# Refining a minibinder against a Caulobacter DUF995 protein

The target was a DUF995 domain-containing protein from an unclassified Caulobacter.

Target sequence: MICVAGPAAAQEQTPENAQKFVAQIAGLGQLVYAWRSTGSGGFEQGVYRDETGNQRYFDKAVAPLWDVSATGSCLTKFHYQRTTYGRTVGTADADGTIIWRNVAAVKAENAYVYVDESAGGYQLFHRFTLPNAALATRIAYAMEFLRVSCDATQGTGF

Starting binder: DDDKMEIETLVDIEFDDGRRLVIIRLKYPYKEDDENMVLYRYFIKLYDKDGKILDEPKFDVIVPDN

All structures here were modeled, and the effects on binding were estimated from them without experimental testing.

## The binder's strands and the target surface

Round 1 made the substitutions E32Q/L54I in the starting binder. E32, on strand 2, had hydrogen-bonded to target T71 and formed a salt bridge with target K77, while L54 had grazed target V47. The pair was predicted to be neutral, so the baseline, meaning the best design so far, stayed unchanged. Q32 lost these polar bonds, but I54 settled against target V47 and Y48, perhaps compensating.

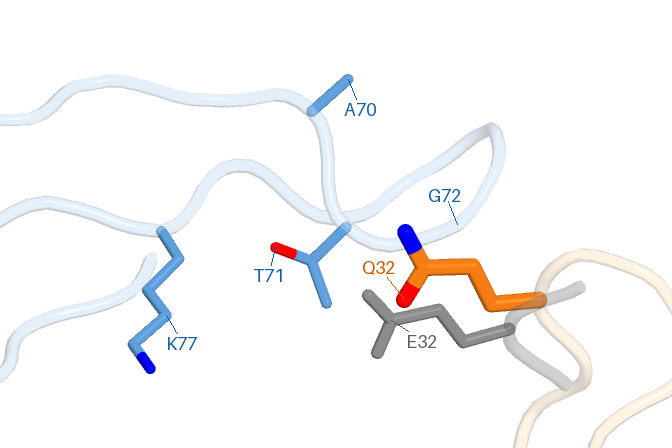
E32Q near target T71 and K77, with the old side chain gray, the new one orange and target residues blue. These views use one predicted model apiece and draw its polar contacts as dashes; the text follows the consensus of the predictions, so the two can differ.

Round 2 tried I7N/R41N. I7 had rested on target A119, G120 and Y122. R41, on strand 3, had hydrogen-bonded to target T97, lain across target I99 and L124, and paired with target E117. The predicted loss was large, and the binder could not be placed reliably. Asparagine probably lacked both isoleucine's nonpolar surface and arginine's reach and charge.

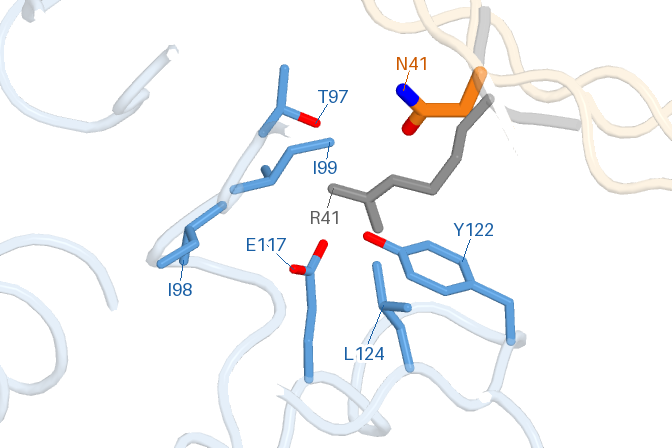
The R41N site beside target T97, I99, E117 and L124.

Round 3 introduced P57D/P64K on strand 4, where P57 had brushed target W35 and P64 had made no lasting contact. The predicted effect was positive, and both entered the baseline. D57 formed a salt bridge with target R82, while K64 found no steady partner. The new charge pair was the likeliest explanation, although neither substitution was tested alone.

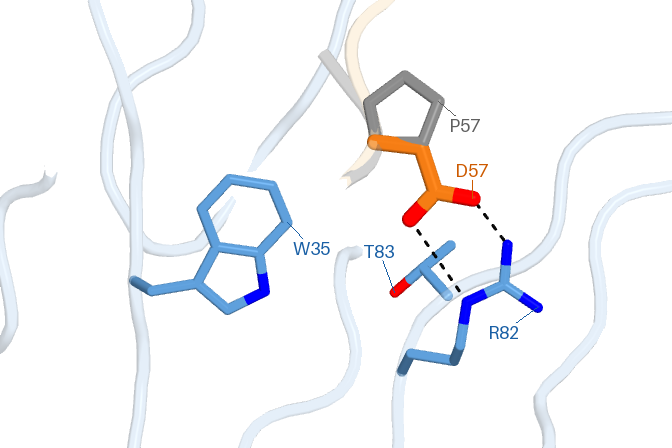
P57D alongside target W35 and R82.

In round 4, F43Y/K58L replaced two residues that had leaned on target L124. K58 had also contacted target W35 and hydrogen-bonded to target Y80. The variant ranked level with the baseline and was not kept. Y43 met target Y122 and Q123, and L58 stayed on target W35 and L124, suggesting that a nonpolar side chain could stand in for lysine's hydrocarbon stem.

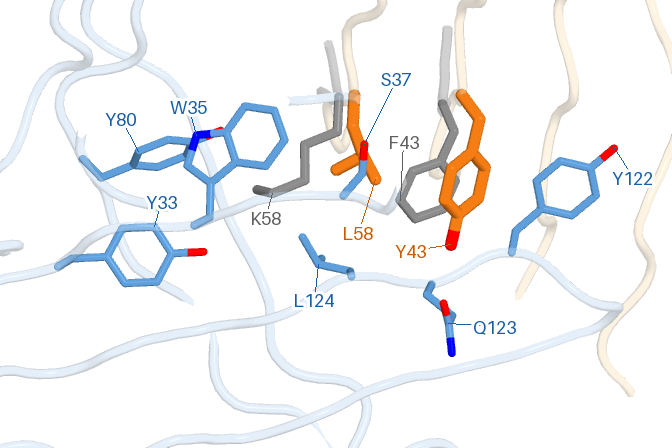
F43Y/K58L among target W35, Y80, Y122 and L124.

## Around the target strand bearing T97 and I99

Round 5 combined L26P/Y28W/K45V. L26 had touched target I99, Y28 had covered target L75, I99 and R101, and K45 had skimmed target S37 and T38. This was predicted to be strongly deleterious, with no dependable model of the complex. Proline lacks the backbone hydrogen that strands use to pair, so it may have disrupted strand 2, though the larger tryptophan could also have interfered.

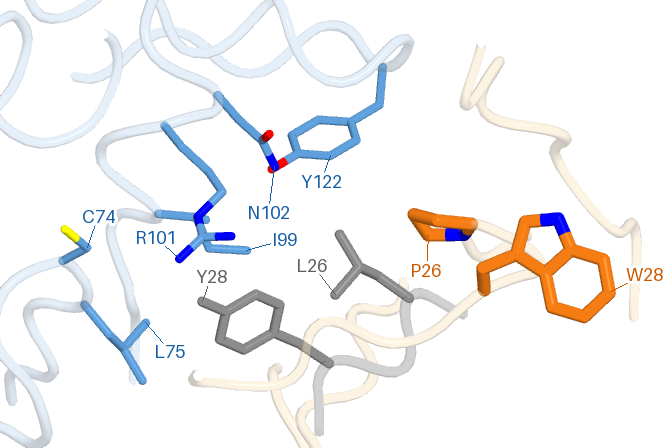
The L26P/Y28W sites facing target L75, I99 and R101.

Round 6 made E32H/I53L/D60N. E32 had touched target T71 and I53 target G39, while D60 had hydrogen-bonded to the backbone and side chain of target T97. The variant ranked worse. H32 gained a bond to the target's T71 backbone and L53 reached target S40, but N60 exchanged the target's T97 backbone for that of D95. Binder D48 also lost its salt bridge with target R49. Aspartate, whose oxygens both accept hydrogen bonds, may have suited this site better than an amide.

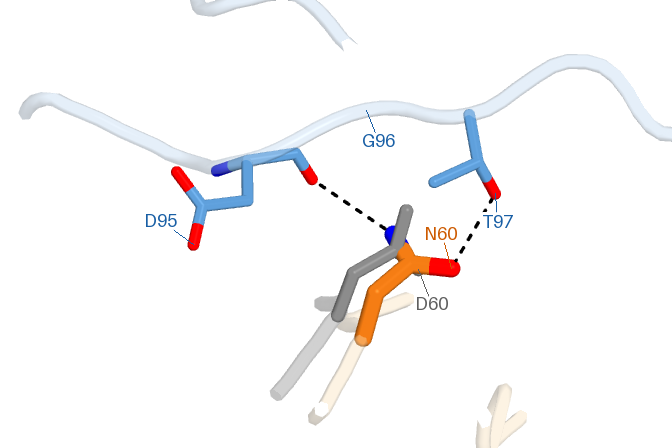
D60N next to target D95, G96 and T97.

Round 7 tested L26I/K31M/D60F. L26 had lain on target I99 and D60 had bonded to target T97, whereas K31 had no regular partner. A large predicted loss followed, and the binding arrangement became uncertain. Phenylalanine's side chain cannot reproduce aspartate's hydrogen bonds, which offered one plausible cause.

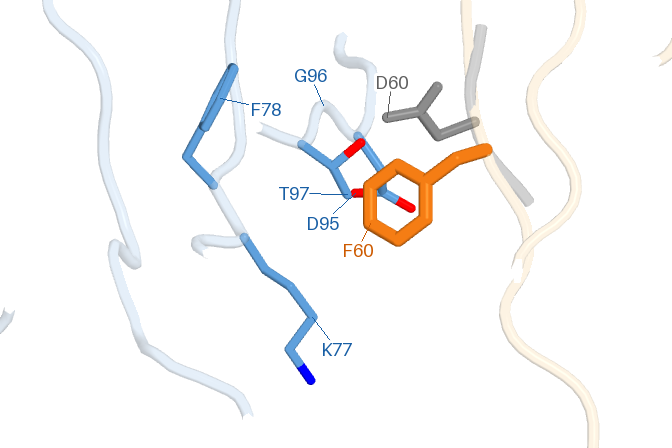
The D60F site near target K77, G96 and T97.

Round 8 brought in M5N/Y30W/R41A. M5 had contacted target N102, Y30 target T71 and L75, and R41 the target patch spanning T97 and E117. These substitutions were expected to reduce affinity sharply. No trustworthy placement emerged, but alanine presumably gave up the arginine's network.

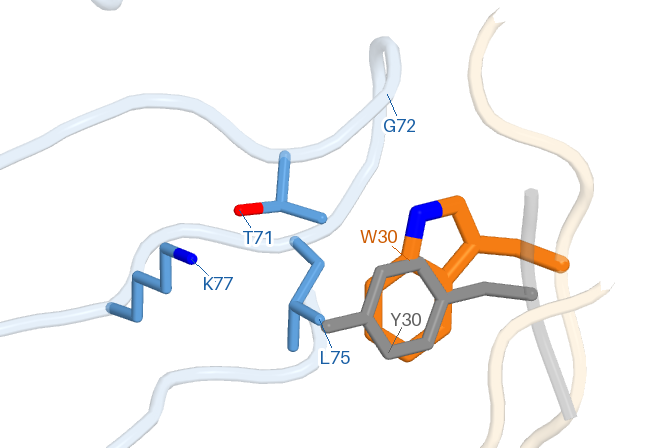
The Y30W site beside target T71 and L75.

Round 9 paired R41L/Y47L, replacing that same arginine and a binder tyrosine with no stable target contact. The predicted effect was negative. L41 only grazed target E117 and Y122, and L47 remained unengaged. This pointed more directly to binder position 41, where nonpolar bulk apparently could not replace a charged hydrogen-bond donor.

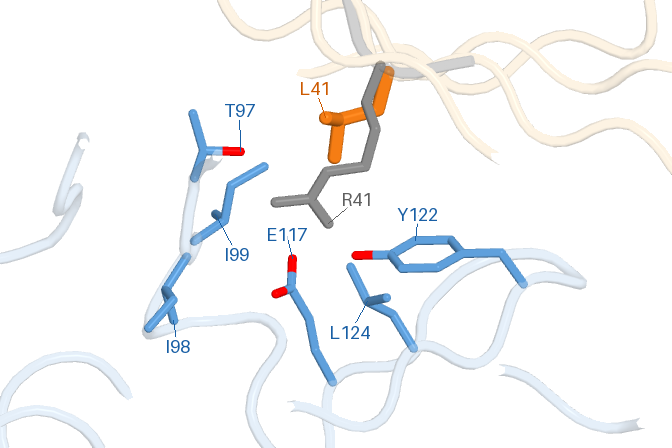
R41L with target T97, I99, E117 and Y122.

## Strands 2 to 4 near target W35, Y48 and Y122

Round 10 made F43L/L54V/D55F, at residues that had touched target L124, R49 and Y85, respectively. The set was predicted to be beneficial and became the baseline. L43 contacted target W35, S37 and Y122, V54 met target V47 and Y48, and F55 stayed on target Y85. Binder R41 added a hydrogen bond to target Y122. Better nonpolar packing may have helped, but no single substitution could be credited.

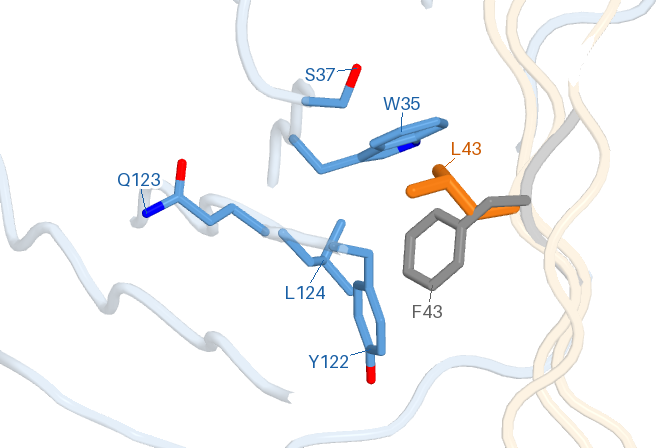
F43L among target W35, S37, Y122 and L124.

Round 11 tried L26Q/Y30H/I53W. L26 had lain against target I99 and Y122, Y30 against target T71, G72 and L75, and I53 against target G39 and S40. The result was a predicted loss. H30 kept a hydrogen bond to target T71 and W53 added target V47, but Q26 made only glancing contacts. Polar glutamine was possibly a poor match for the nonpolar surface that leucine had covered.

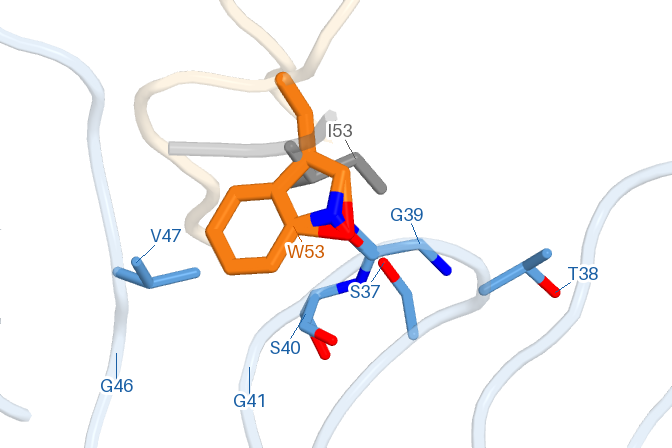
I53W beside target G39, S40 and V47.

Round 12 introduced K45R/K58P. K45 had brushed target S37 and T38, while K58 had rested on target W35 and L124 and hydrogen-bonded to target Y33 and Y80. Predicted affinity hardly changed, and the baseline stood. The binder shifted, with R45 just reaching target G121 and Y122. P58 sat on target W35 and S37 and bonded through its backbone to target R82, so new contacts may have balanced lost ones.

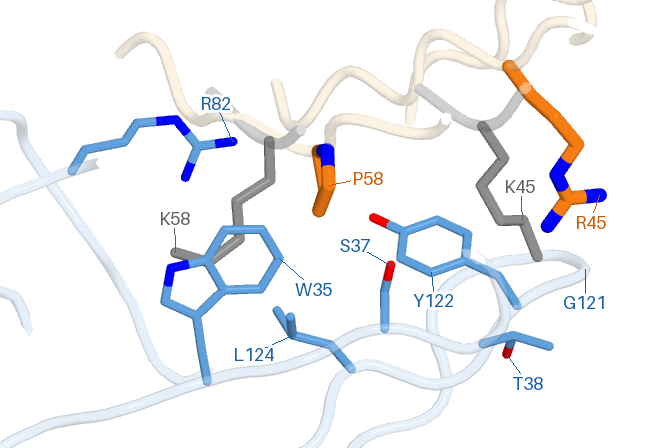
K45R/K58P with target W35, S37, R82 and Y122.

Round 13 applied L43F/K45R/K58P, replacing the same lysines and restoring phenylalanine where L43 had touched target W35, S37 and Y122. This combination was expected to enhance affinity and was carried forward. F43 and R45 both lay against target Y122, P58 reached target L124 as well as W35 and S37, and binder E56 bonded to the target backbone at T38 and G39. Only L43F distinguished this variant from round 12, so phenylalanine was favored in this setting, perhaps because its ring helped seat the neighboring residues.

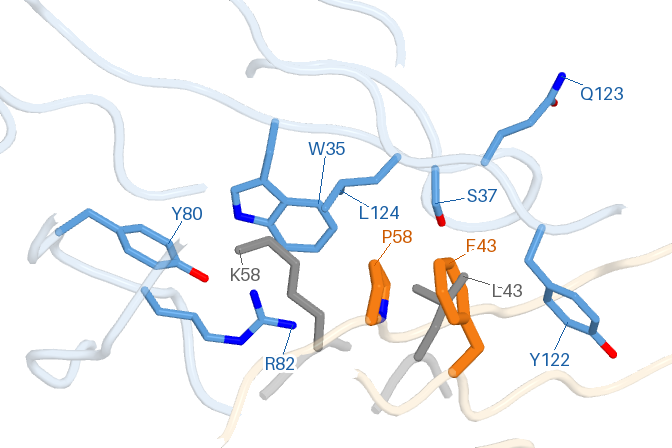
L43F/K58P among target W35, R82, Y122 and L124.

Round 14 made I7V/F43V/F55V. I7 had contacted target A119, F43 target Y122 and Q123, and F55 target Y48. The variant ranked far worse. V7 moved to target G120, V43 retained only target Y122, and V55 scarcely reached the target. Binder R41 also slipped off target I99 and L124. The valines were probably too small to fill the interface.

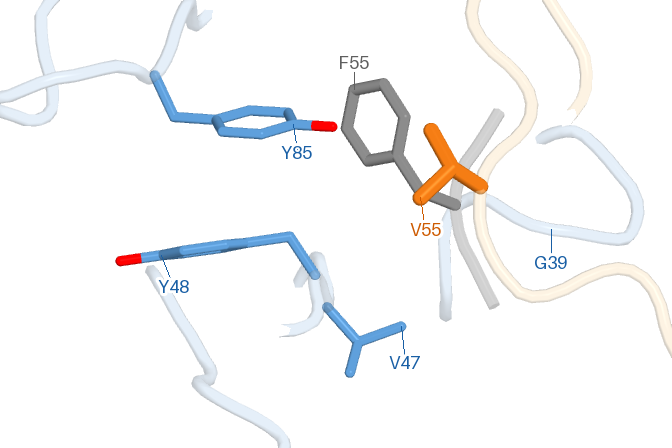
F55V near target G39, Y48 and Y85.

## The N-terminal loop and the sheet facing target I99 and R101

Round 15 tested D1Y/D2W/L39Y. D1 had no steady partner, D2 had formed a salt bridge with target R101, and L39 had sat on target T97 and I99. The predicted effect was strongly negative. Y1 stayed free, W2 lay on target L75 and R101 without the charge pair, and Y39 left target I99 for T71 and L75. Either the lost charge or the added bulk could have been responsible.

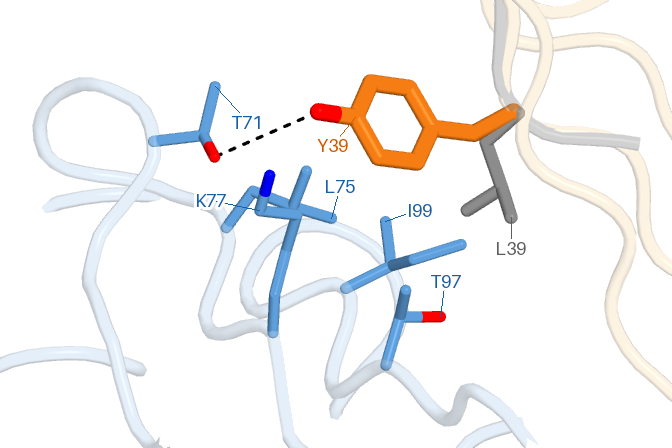
L39Y with target T71, L75, T97 and I99.

In round 16, D1E/L39W/P58F altered the unengaged D1, the leucine over target T97 and I99, and the proline on target W35, S37 and L124. The predicted loss was large. W39 added contacts with target L75 and K77, F58 lost target S37, and binder R41 came off target I99. The contacts did not clearly explain so large a loss, although rounds 15 and 16 together suggested crowding by large rings at binder position 39.

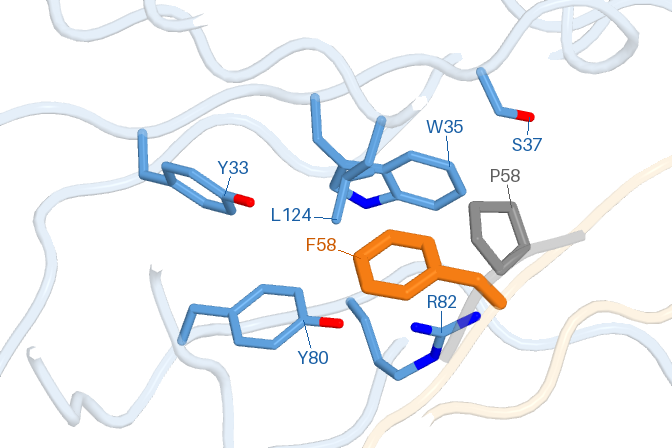
P58F beside target W35, S37, R82 and L124.

Round 17 paired R41W/R45A, replacing the arginine bonded to target T97 and E117 and the one resting on target Y122. The pair was predicted to be highly deleterious. W41 merely leaned on target E117, and A45 made no lasting contact. Tryptophan apparently could not reproduce arginine's polar network, and shortening residue 45 may have added to the cost.

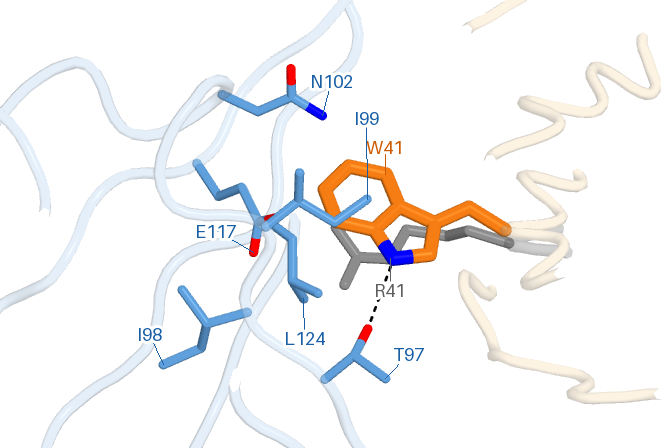
R41W facing target T97, I99 and E117.

Round 18 combined E32Q/R41E/D60S. E32 had paired with target K77 and R41 with target E117, while both R41 and D60 had bonded to target T97. Affinity was expected to fall steeply, and the complex could not be modeled with confidence. E41 would have placed a negative charge near target E117, plausibly turning attraction into repulsion.

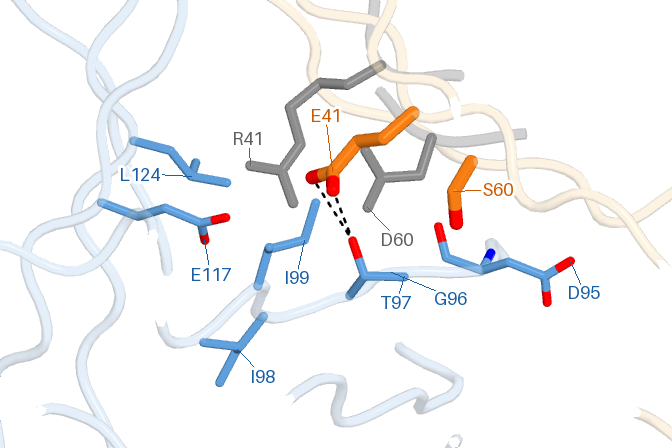
The R41E/D60S sites near target G96, T97 and E117.

Round 19 made M5F/Y28V/R45F. M5 had touched target N102 and R45 target Y122, while Y28 had covered target L75 and I99 and hydrogen-bonded to target R101. The variant ranked far below the baseline. F5 moved to target A119 and F45 stayed on target Y122, but V28 only skimmed target I99. Losing the tyrosine's broad coverage seemed the likeliest cause.

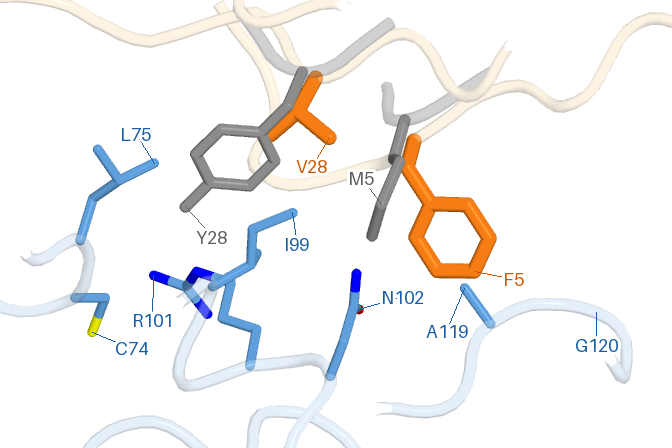
M5F/Y28V among target L75, I99, R101, N102 and A119.

## The whole interface

The best design came from round 13 and ranked far better than the starting binder. It carried K45R/L54V/D55F/P57D/K58P/P64K, with F43 restored, and its interface was modeled with confidence.

Final binder: DDDKMEIETLVDIEFDDGRRLVIIRLKYPYKEDDENMVLYRYFIRLYDKDGKIVFEDPFDVIVKDN

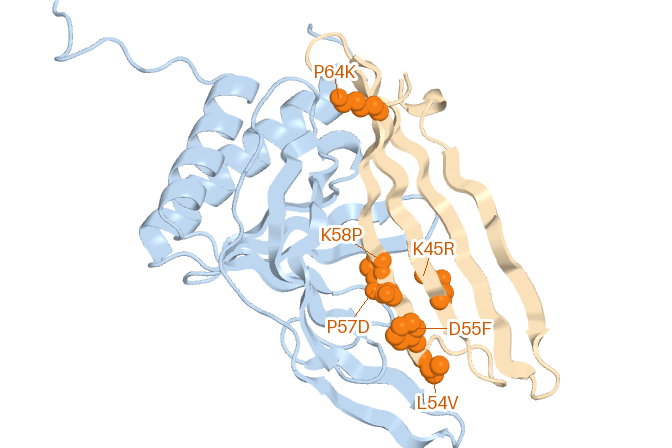
The final complex, with the target pale blue, the binder pale orange and side chains that differ from the start as orange spheres.

Because substitutions came in groups, most preferences for single positions were inferences. The predictions most consistently favored arginine at binder position 41, long enough to cross target I99 and L124 while bonding to target T97 and E117. They also favored aspartate at binder position 60 for target T97, and acidic residues at 57 and, less certainly, 2 for target R82 and R101.

Around these polar anchors, the predictions favored fitted packing: binder Y28 over target L75 and I99, a moderately sized L39 on target T97 and I99, F43 and R45 against target Y122, F55 against target Y48, and P58 on target W35. They argued against replacing binder R41 or D60, putting proline or a polar residue at 26, placing large rings at 39, or shrinking the aromatic residues at 28, 43 and 55 to valine.